# Substitutions in a minibinder against a Flavobacterium Rieske domain-containing protein

Target sequence: MKKLVFIVCIVMLFGCESDNVRFRNPYLPDYNFSVELNLNLPTYSGLNSNINPQLIPDTGSGVTLIVMKVSDTDYRAWDALCPNQFPTTCSQLTINGINAVCPCDDFEYSLFTGVGTEGEYTLKPYRVQIINPRLIRVYN

Starting binder sequence: MKELTPEELFRRLVKRGLYYNSQDPDGPPDSFMLDEEERKALKKMNREERKEFLKEMEKKLEEYVKEQEKQQ

A model of the two together, with the target as the first chain:
């Protein structure tokens, strides 16, 4: 039974620590927030169109967002700050089509998948709840 | 461990995005997370390869949206 105990210890060493630590972005803080976006309002109505990303300014929660509708059941929400650096004055992403570009380093990220042309980290994602067809909640 | 193709990686990334929509209550509770295979596939790509991957993702997104509209 010594070999079984040895095998269990090895598996624990390989599996547990690295997965959890690598999921968090080391540059961007984890704020708890919840914002509701009423898509009937002119400010947010661009989100009714598929593949029309919208910059959603900070509403007092400390977070600026980029949100994009993919389909009636699929929205993507991202932190609007460059994910591969600590924030500076150039760190707010600029929307370019269905991509976002970091003005600090010119890295480009897909607003569909979050994957960048360079850098270790993807865009920082947030959750979307579809309350009804004209009301969504973006939260963390 | 087998290498993920760009097509396989694309499909996994699409599926992960759906979990964040709260339409799947069993989806991940935290930030968008890449597993070991996905991270390895991305780390193997240099800047030029990643640019090509992003271009392919844009094309596939257009196809994905068209397919979703046909199923309505």
């Amino acid at each position: 039974m010594k070999k079984l105990v040895f095998i269990v210890c090895i598996v624990m060493l390989f599996g547990c620590e690295s997965d959890n630590v690598r999921f968090r972005n080391p540059y961007l803080p984890d704020y708890n927030f919840s914002v509701e976006l009423n898509l009937n309002l002119p400010t947010y109505s661009g989100l009714n169109s598929n593949i029309n990303p919208q910059l959603i300014p900070d509403t007092g929660s400390g977070v600026t967002l980029i949100v994009m509708k993919v389909s009636d059941t699929d929205y993507r929400a991202w932190d609007a700050l460059c994910p591969n650096q600590f924030p500076t004055t150039c760190s707010q992403l600029t929307i370019n089509g269905i991509n976002a570009v970091c003005p600090c380093d010119d890295f480009e990220y897909s607003l569909f998948t979050g994957v960048g042309t360079e850098g270790e980290y993807t865009l920082k994602p947030y959750r979307v709840q579809i309350i009804n067809p004209r009301l969504i909640r973006v939260y963390n | 461990m087998k290498e993920l193709t760009p097509e396989e990686l694309f499909r996994r990334l699409v599926k992960r995005g759906l979990y964040y929509n709260s339409q799947d209550p069993d989806g991940p509770p935290d930030s968008f997370m890449l597993d070991e295979e996905e991270r390895k596939a991305l780390k193997k790509m240099n800047r030029e390869e990643r640019k090509e991957f992003l271009k392919e993702m844009e094309k596939k997104l257009e196809e994905y949206v068209k397919e979703q509209e046909k199923q309505q």

The target was a Rieske domain-containing protein from Flavobacterium. Its site included a hydrophobic surface (I51, I98, F112, V115), an acidic, glycine-rich loop (G116 to E120) and strands around D74 and R127. The 72-residue binder met it with three helices and a long loop. All structures and binding outcomes below were computed, with no experimental measurements behind them.

## The binder's long loop and flanking helices

The first mutant, M to Q at position 33 with L to Q at position 54, was predicted to stick about as tightly as the starting design. In the loop, Q33 retained methionine's contact with target F23 and added R24 and a backbone hydrogen bond to R22. On helix 3, Q54 only grazed the surface where leucine had packed against target Y109 and V115, so gain and loss may have cancelled.

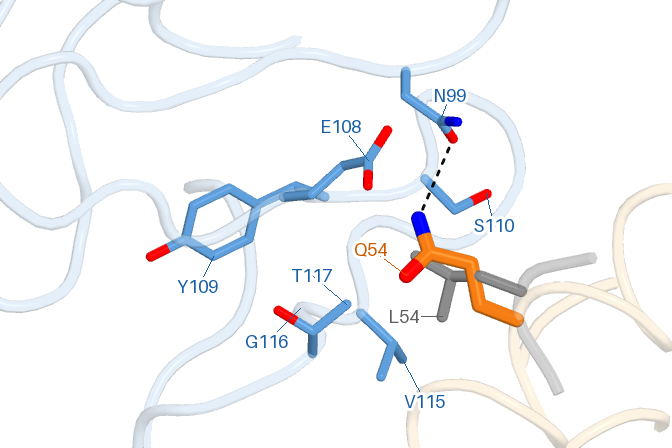
L to Q at position 54, with the old side chain gray, the new one orange and target residues, including Y109 and V115, blue. Each close-up shows one of several predicted models, with close polar atoms joined by dashes; the text goes by what most predictions agree on, which may be fewer bonds.

The sequence containing M to W at position 33 and L to V at position 54 bound with essentially unchanged predicted tightness. W33 left target F23 for T122 and P125, while V54 kept target V115 and exchanged Y109 for T117. Both positions appeared to accommodate other hydrophobic shapes.

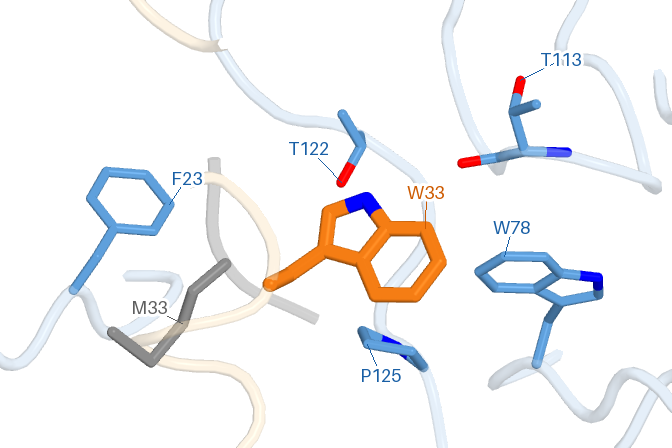
M to W at position 33, near target F23, T122 and P125.

With S to V at position 22 and R to T at position 50 in place, predicted binding fell, and no reliable pose emerged. Loop residue S22 had only brushed target V128 and Q129, whereas R50 on helix 3 had hydrogen-bonded to the target backbone at G116 and G119. Threonine was probably too short to do the same.

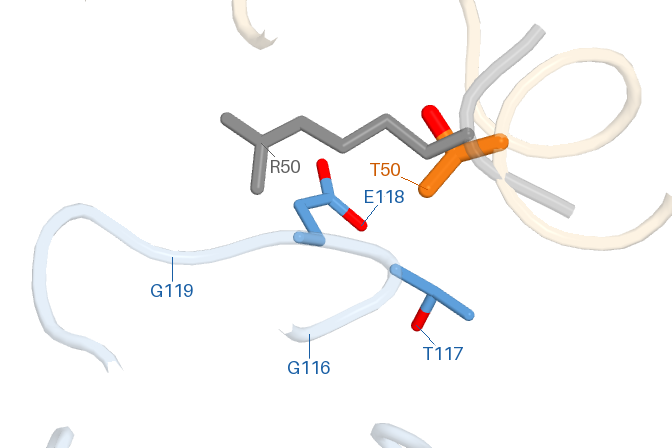
R to T at position 50, beside target G116 to G119.

For V to G at position 14 and E to M at position 58, the model indicated impaired binding, with an uncertain pose. V14 on helix 1 had rested against target F112, and E58 on helix 3 had touched target I98 and hydrogen-bonded to N99. Glycine removes packing and tends to destabilize helices, while methionine hydrogen-bonds poorly; either could have mattered.

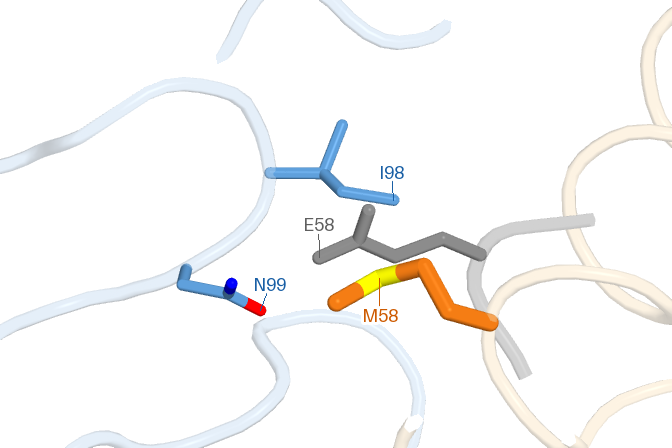
E to M at position 58, near target I98 and N99.

Changing D to W at position 30 and K to N at position 51 left the binder sticking much as before in the prediction. Loop position 30 stayed peripheral, and N51 loosened lysine's contact with target T117. The pose shifted, gaining target R76 and E120 while helix 1 lost contacts with target D74, F112 and T113.

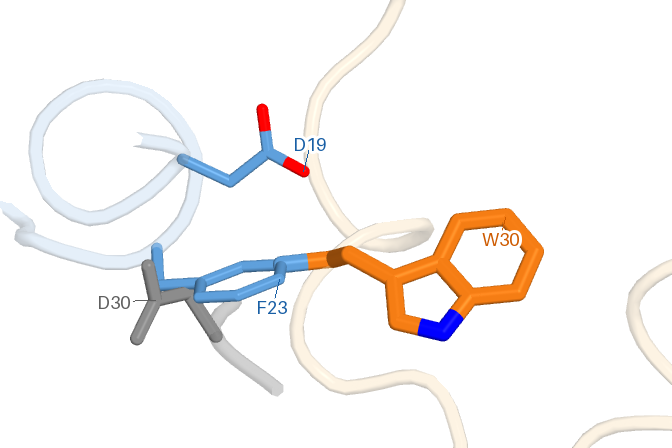
D to W at position 30, with target D19 and F23 and the old binder laid onto the new pose.

The sequence containing Y to I at position 20 and L to F at position 54 was predicted to bind more loosely and could not be placed with confidence. Loop residue Y20 had lain against target P125 and R127 and paired with the V128 backbone. Losing its ring, or crowding target Y109 and V115 with phenylalanine, might have been responsible.

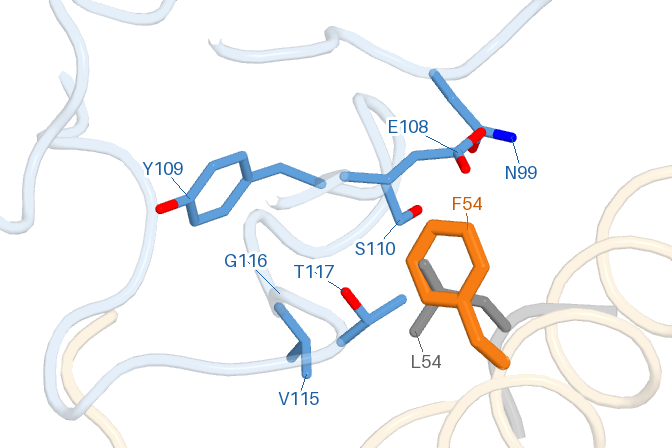
L to F at position 54, near target Y109 and V115.

## Helix 3 and the target's glycine-rich loop

With L to H at position 18 and R to D at position 50, computed binding dropped, and the pose was unresolved. L18 on helix 1 had contacted target D74. Aspartate at position 50 could not donate arginine's hydrogen bonds and may have been repelled by target E118.

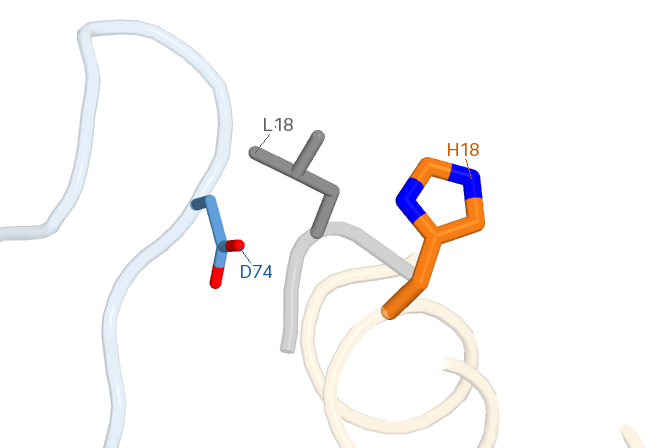
L to H at position 18, beside target D74.

Modelling R to K at position 50 and Y to R at position 64 gave roughly unaltered binding. In a shifted pose, K50 replaced arginine's hydrogen bonds with one to the target T117 backbone and a salt bridge to E118. R64 lost tyrosine's packing against target V70 and F112. Another long, positive side chain thus seemed to suit the acidic loop.

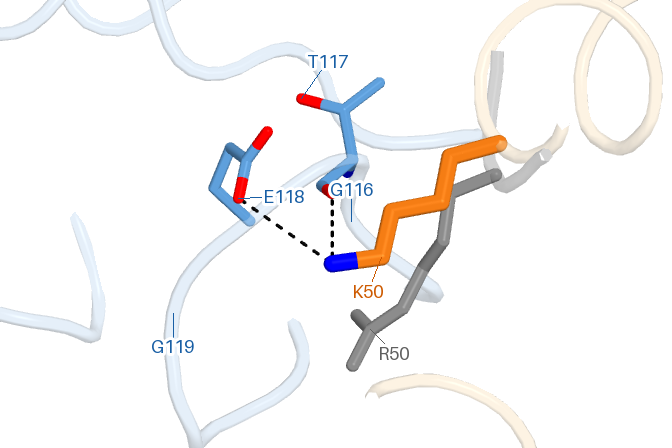
R to K at position 50, near target T117 and E118.

Substituting F to L at position 32 and R to M at position 50 was predicted to make the binder stick less tightly, and yielded no dependable pose. Loop residue F32 had packed against target P125. Methionine offered much of arginine's length without its charge or hydrogen-bond donors, suggesting that reach alone was insufficient, although the lost ring could also have contributed.

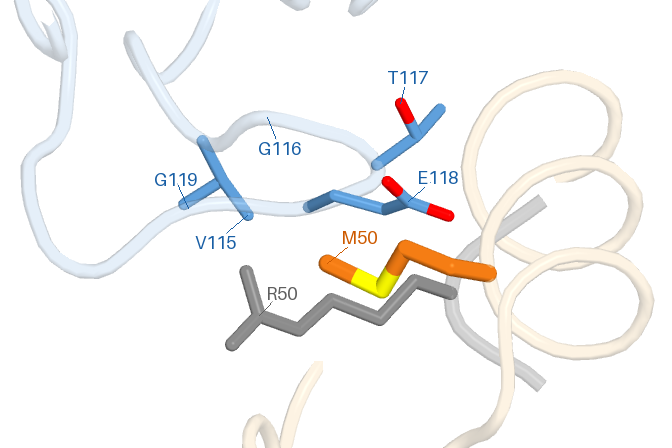
R to M at position 50, beside target V115 to G119.

The sequence containing P to T at position 28 and L to I at position 54 bound more tightly in the prediction and became the running best. In the loop, T28 packed against target R127 in place of proline's backbone hydrogen bond. I54 left target Y109 and lay along V115, G116 and T117, perhaps fitting that loop better. Elsewhere, binder G17 and Y20 engaged target R76, and binder S22 paired with the target T73 backbone, while helix 1 lost contacts with target D74, F112 and T113. Neither substitution could be credited alone.

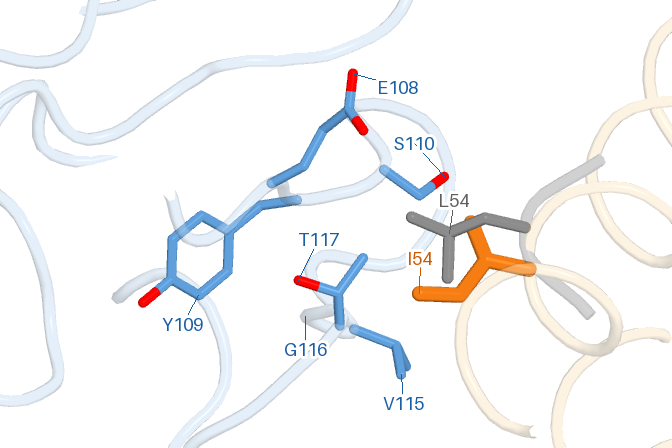
L to I at position 54, near target Y109 and V115 to T117.

With R to M at position 39 and R to Q at position 50 added to this design, predicted binding fell sharply, leaving no trustworthy pose. R39 on helix 2 had touched target F23 and formed a salt bridge with E120, while R50 had held the backbone of the same acidic loop. Removing both positive charges plausibly weakened the attraction there.

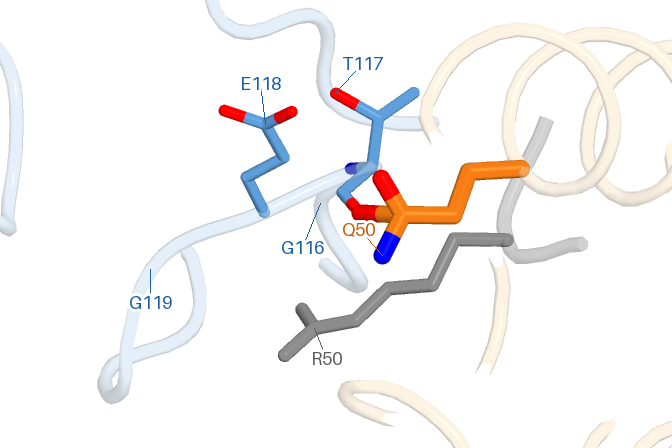
R to Q at position 50, beside target G116 to G119.

## The target's strands and adjoining loops

For S to I at position 31 and E to N at position 58, the model indicated greatly improved binding, and both were carried into the running best. Loop position 31 only skimmed target R22 before and after. E58 had contacted target I98 and hydrogen-bonded to S110; N58 kept those interactions and added packing against target F112 and a hydrogen bond to N99. A shorter, neutral amide may have suited this partly hydrophobic patch, though it was not tested alone. Binder L13, S22 and D35 also gained contacts with target V115, I130 and R22, respectively.

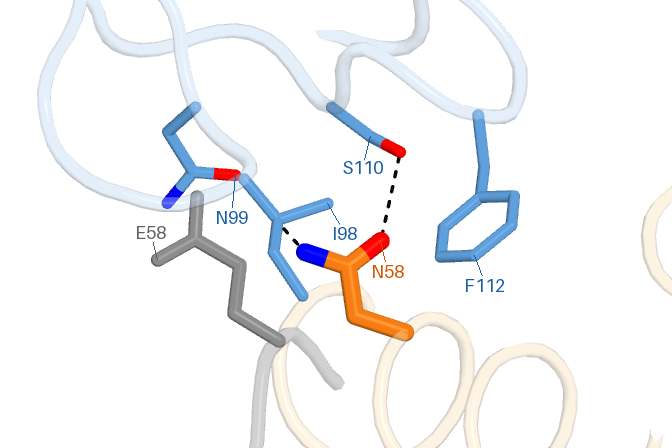
E to N at position 58, among target I98, N99, S110 and F112.

Changing N to S at position 21 and Y to W at position 64 was predicted to leave the binder sticking about as tightly as the running best. In the loop, S21 turned a glancing contact with target T73 into a hydrogen bond to its backbone, though binder T28 lost target R127. Neither aromatic residue at position 64 engaged the target consistently.

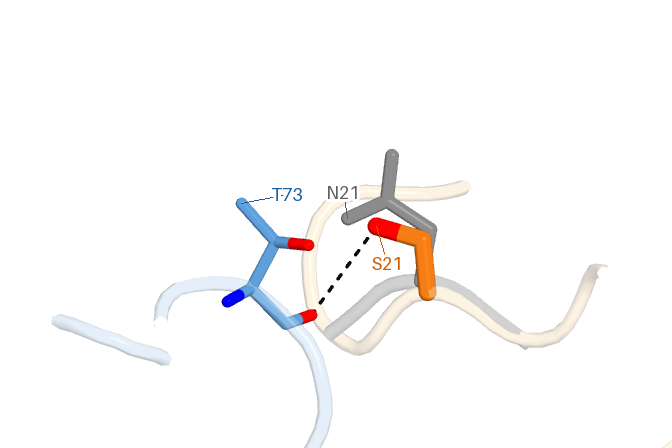
N to S at position 21, beside target T73.

The sequence containing G to E at position 17 and N to S at position 21 bound more loosely in the model. On helix 1, E17 exchanged glycine's backbone hydrogen bond to target R76 for a salt bridge and touched target T113, which binder F32 lost. S21 again bonded to target T73. Its tolerance in the previous mutant pointed to E17, whose added bulk may have disturbed nearby packing.

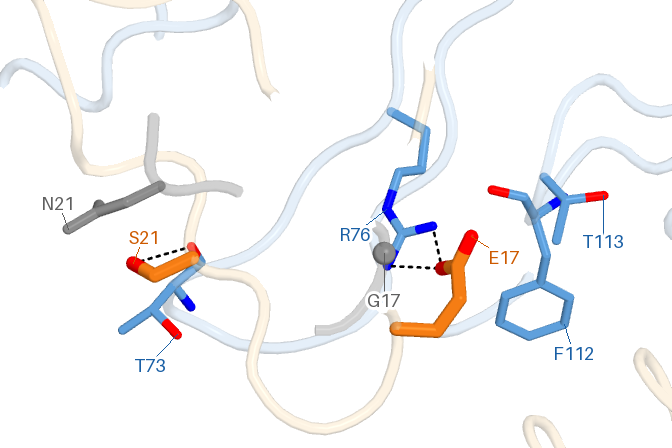
G to E at position 17 and N to S at position 21, near target T73, R76 and T113.

With R to Y at position 50 and V to W at position 65 in place, predicted binding dropped steeply. Y50 packed along target V115 to T117 and kept the hydrogen bond to G116, but lost G119 and E118. Further along helix 3, W65 met target V70, S71 and F112 instead of N50 and I51. Aromatic packing apparently did not compensate for the lost interactions.

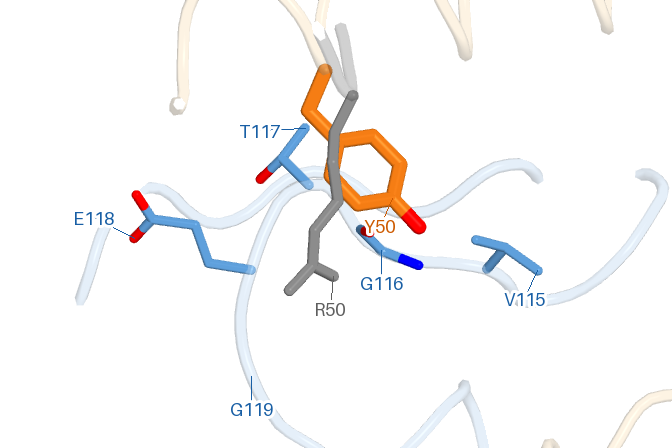
R to Y at position 50, beside target V115 to G119.

Modelling Y to Q at position 20 and E to L at position 62 gave little change in binding. Q20 packed against target D74 and R76 just as tyrosine had, suggesting that the ring was dispensable in this pose. On helix 3, L62 retained target I51 but lost F112.

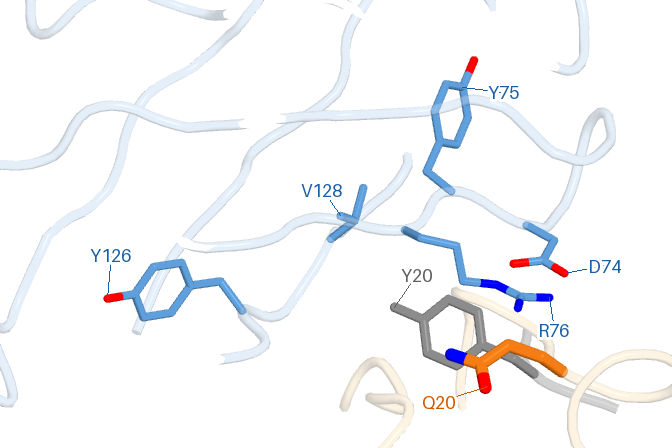
Y to Q at position 20, near target D74 and R76.

Substituting T to S at position 5 and F to A at position 32 was predicted to make the binder stick less tightly. Position 5 made no lasting contact either way, leaving position 32 the likelier cause. F32 had packed against target R76, W78 and T113; alanine kept only W78 of these, while adding P125 and a backbone hydrogen bond to T122.

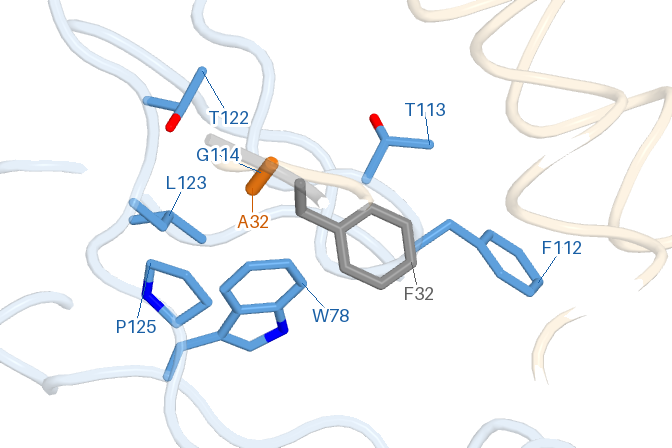
F to A at position 32, near target W78, T113, T122 and P125.

The sequence containing K to H at position 15 and K to E at position 51 bound with about the same predicted tightness. Position 15 on helix 1 had no stable target contact, and position 51 on helix 3 packed against target T117 with either charge.

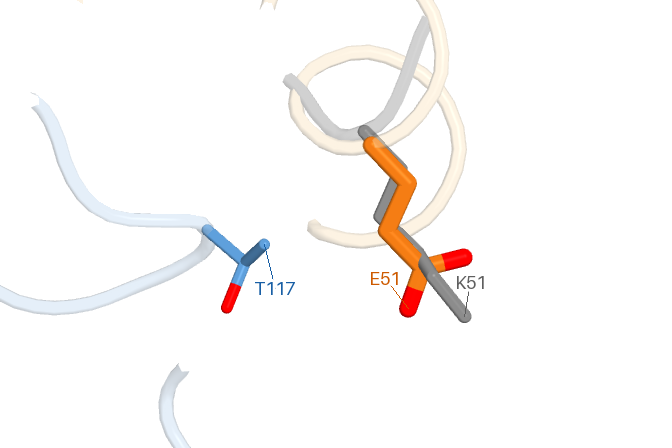
K to E at position 51, beside target T117.

## The whole interface

The best design overall combined P to T at position 28, S to I at position 31, L to I at position 54 and E to N at position 58. It was predicted to bind far better than the start, with a confidently modelled interface.

Final binder sequence: MKELTPEELFRRLVKRGLYYNSQDPDGTPDIFMLDEEERKALKKMNREERKEFIKEMNKKLEEYVKEQEKQQ

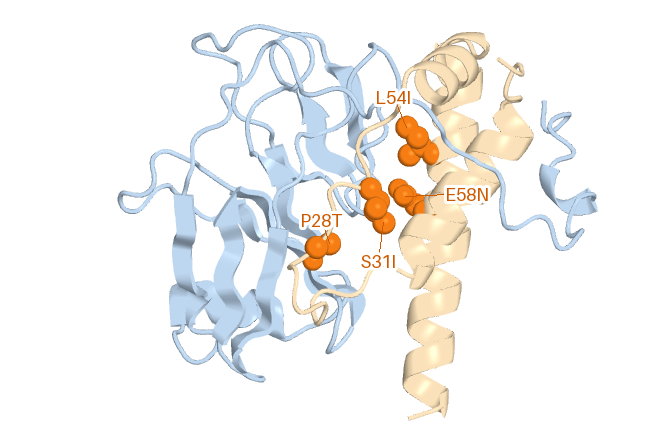
The final complex, with the target pale blue, the binder pale orange and the substituted side chains as orange spheres.

The predictions favored a long, positive hydrogen-bond donor at binder position 50, facing target G116 to G119. Every mutant with a neutral or acidic residue there fared worse, although each carried a second substitution, and only lysine was tolerated in place of arginine. Binder R39, K43 and R47 complemented the same loop through salt bridges to target E118 or E120.

Further along helix 3, the favored combination placed isoleucine at position 54 against target V115 to T117 and a small neutral amide at position 58 between target N99 and S110. Near target R76, the predictions appeared to prefer glycine at binder position 17 and an aromatic ring at position 32, whereas binder positions 33, 51 and 64 accepted varied chemistry. They argued against removing positive charge opposite target E118 and E120, shrinking position 32, or putting glutamate at position 17, even though it formed a salt bridge.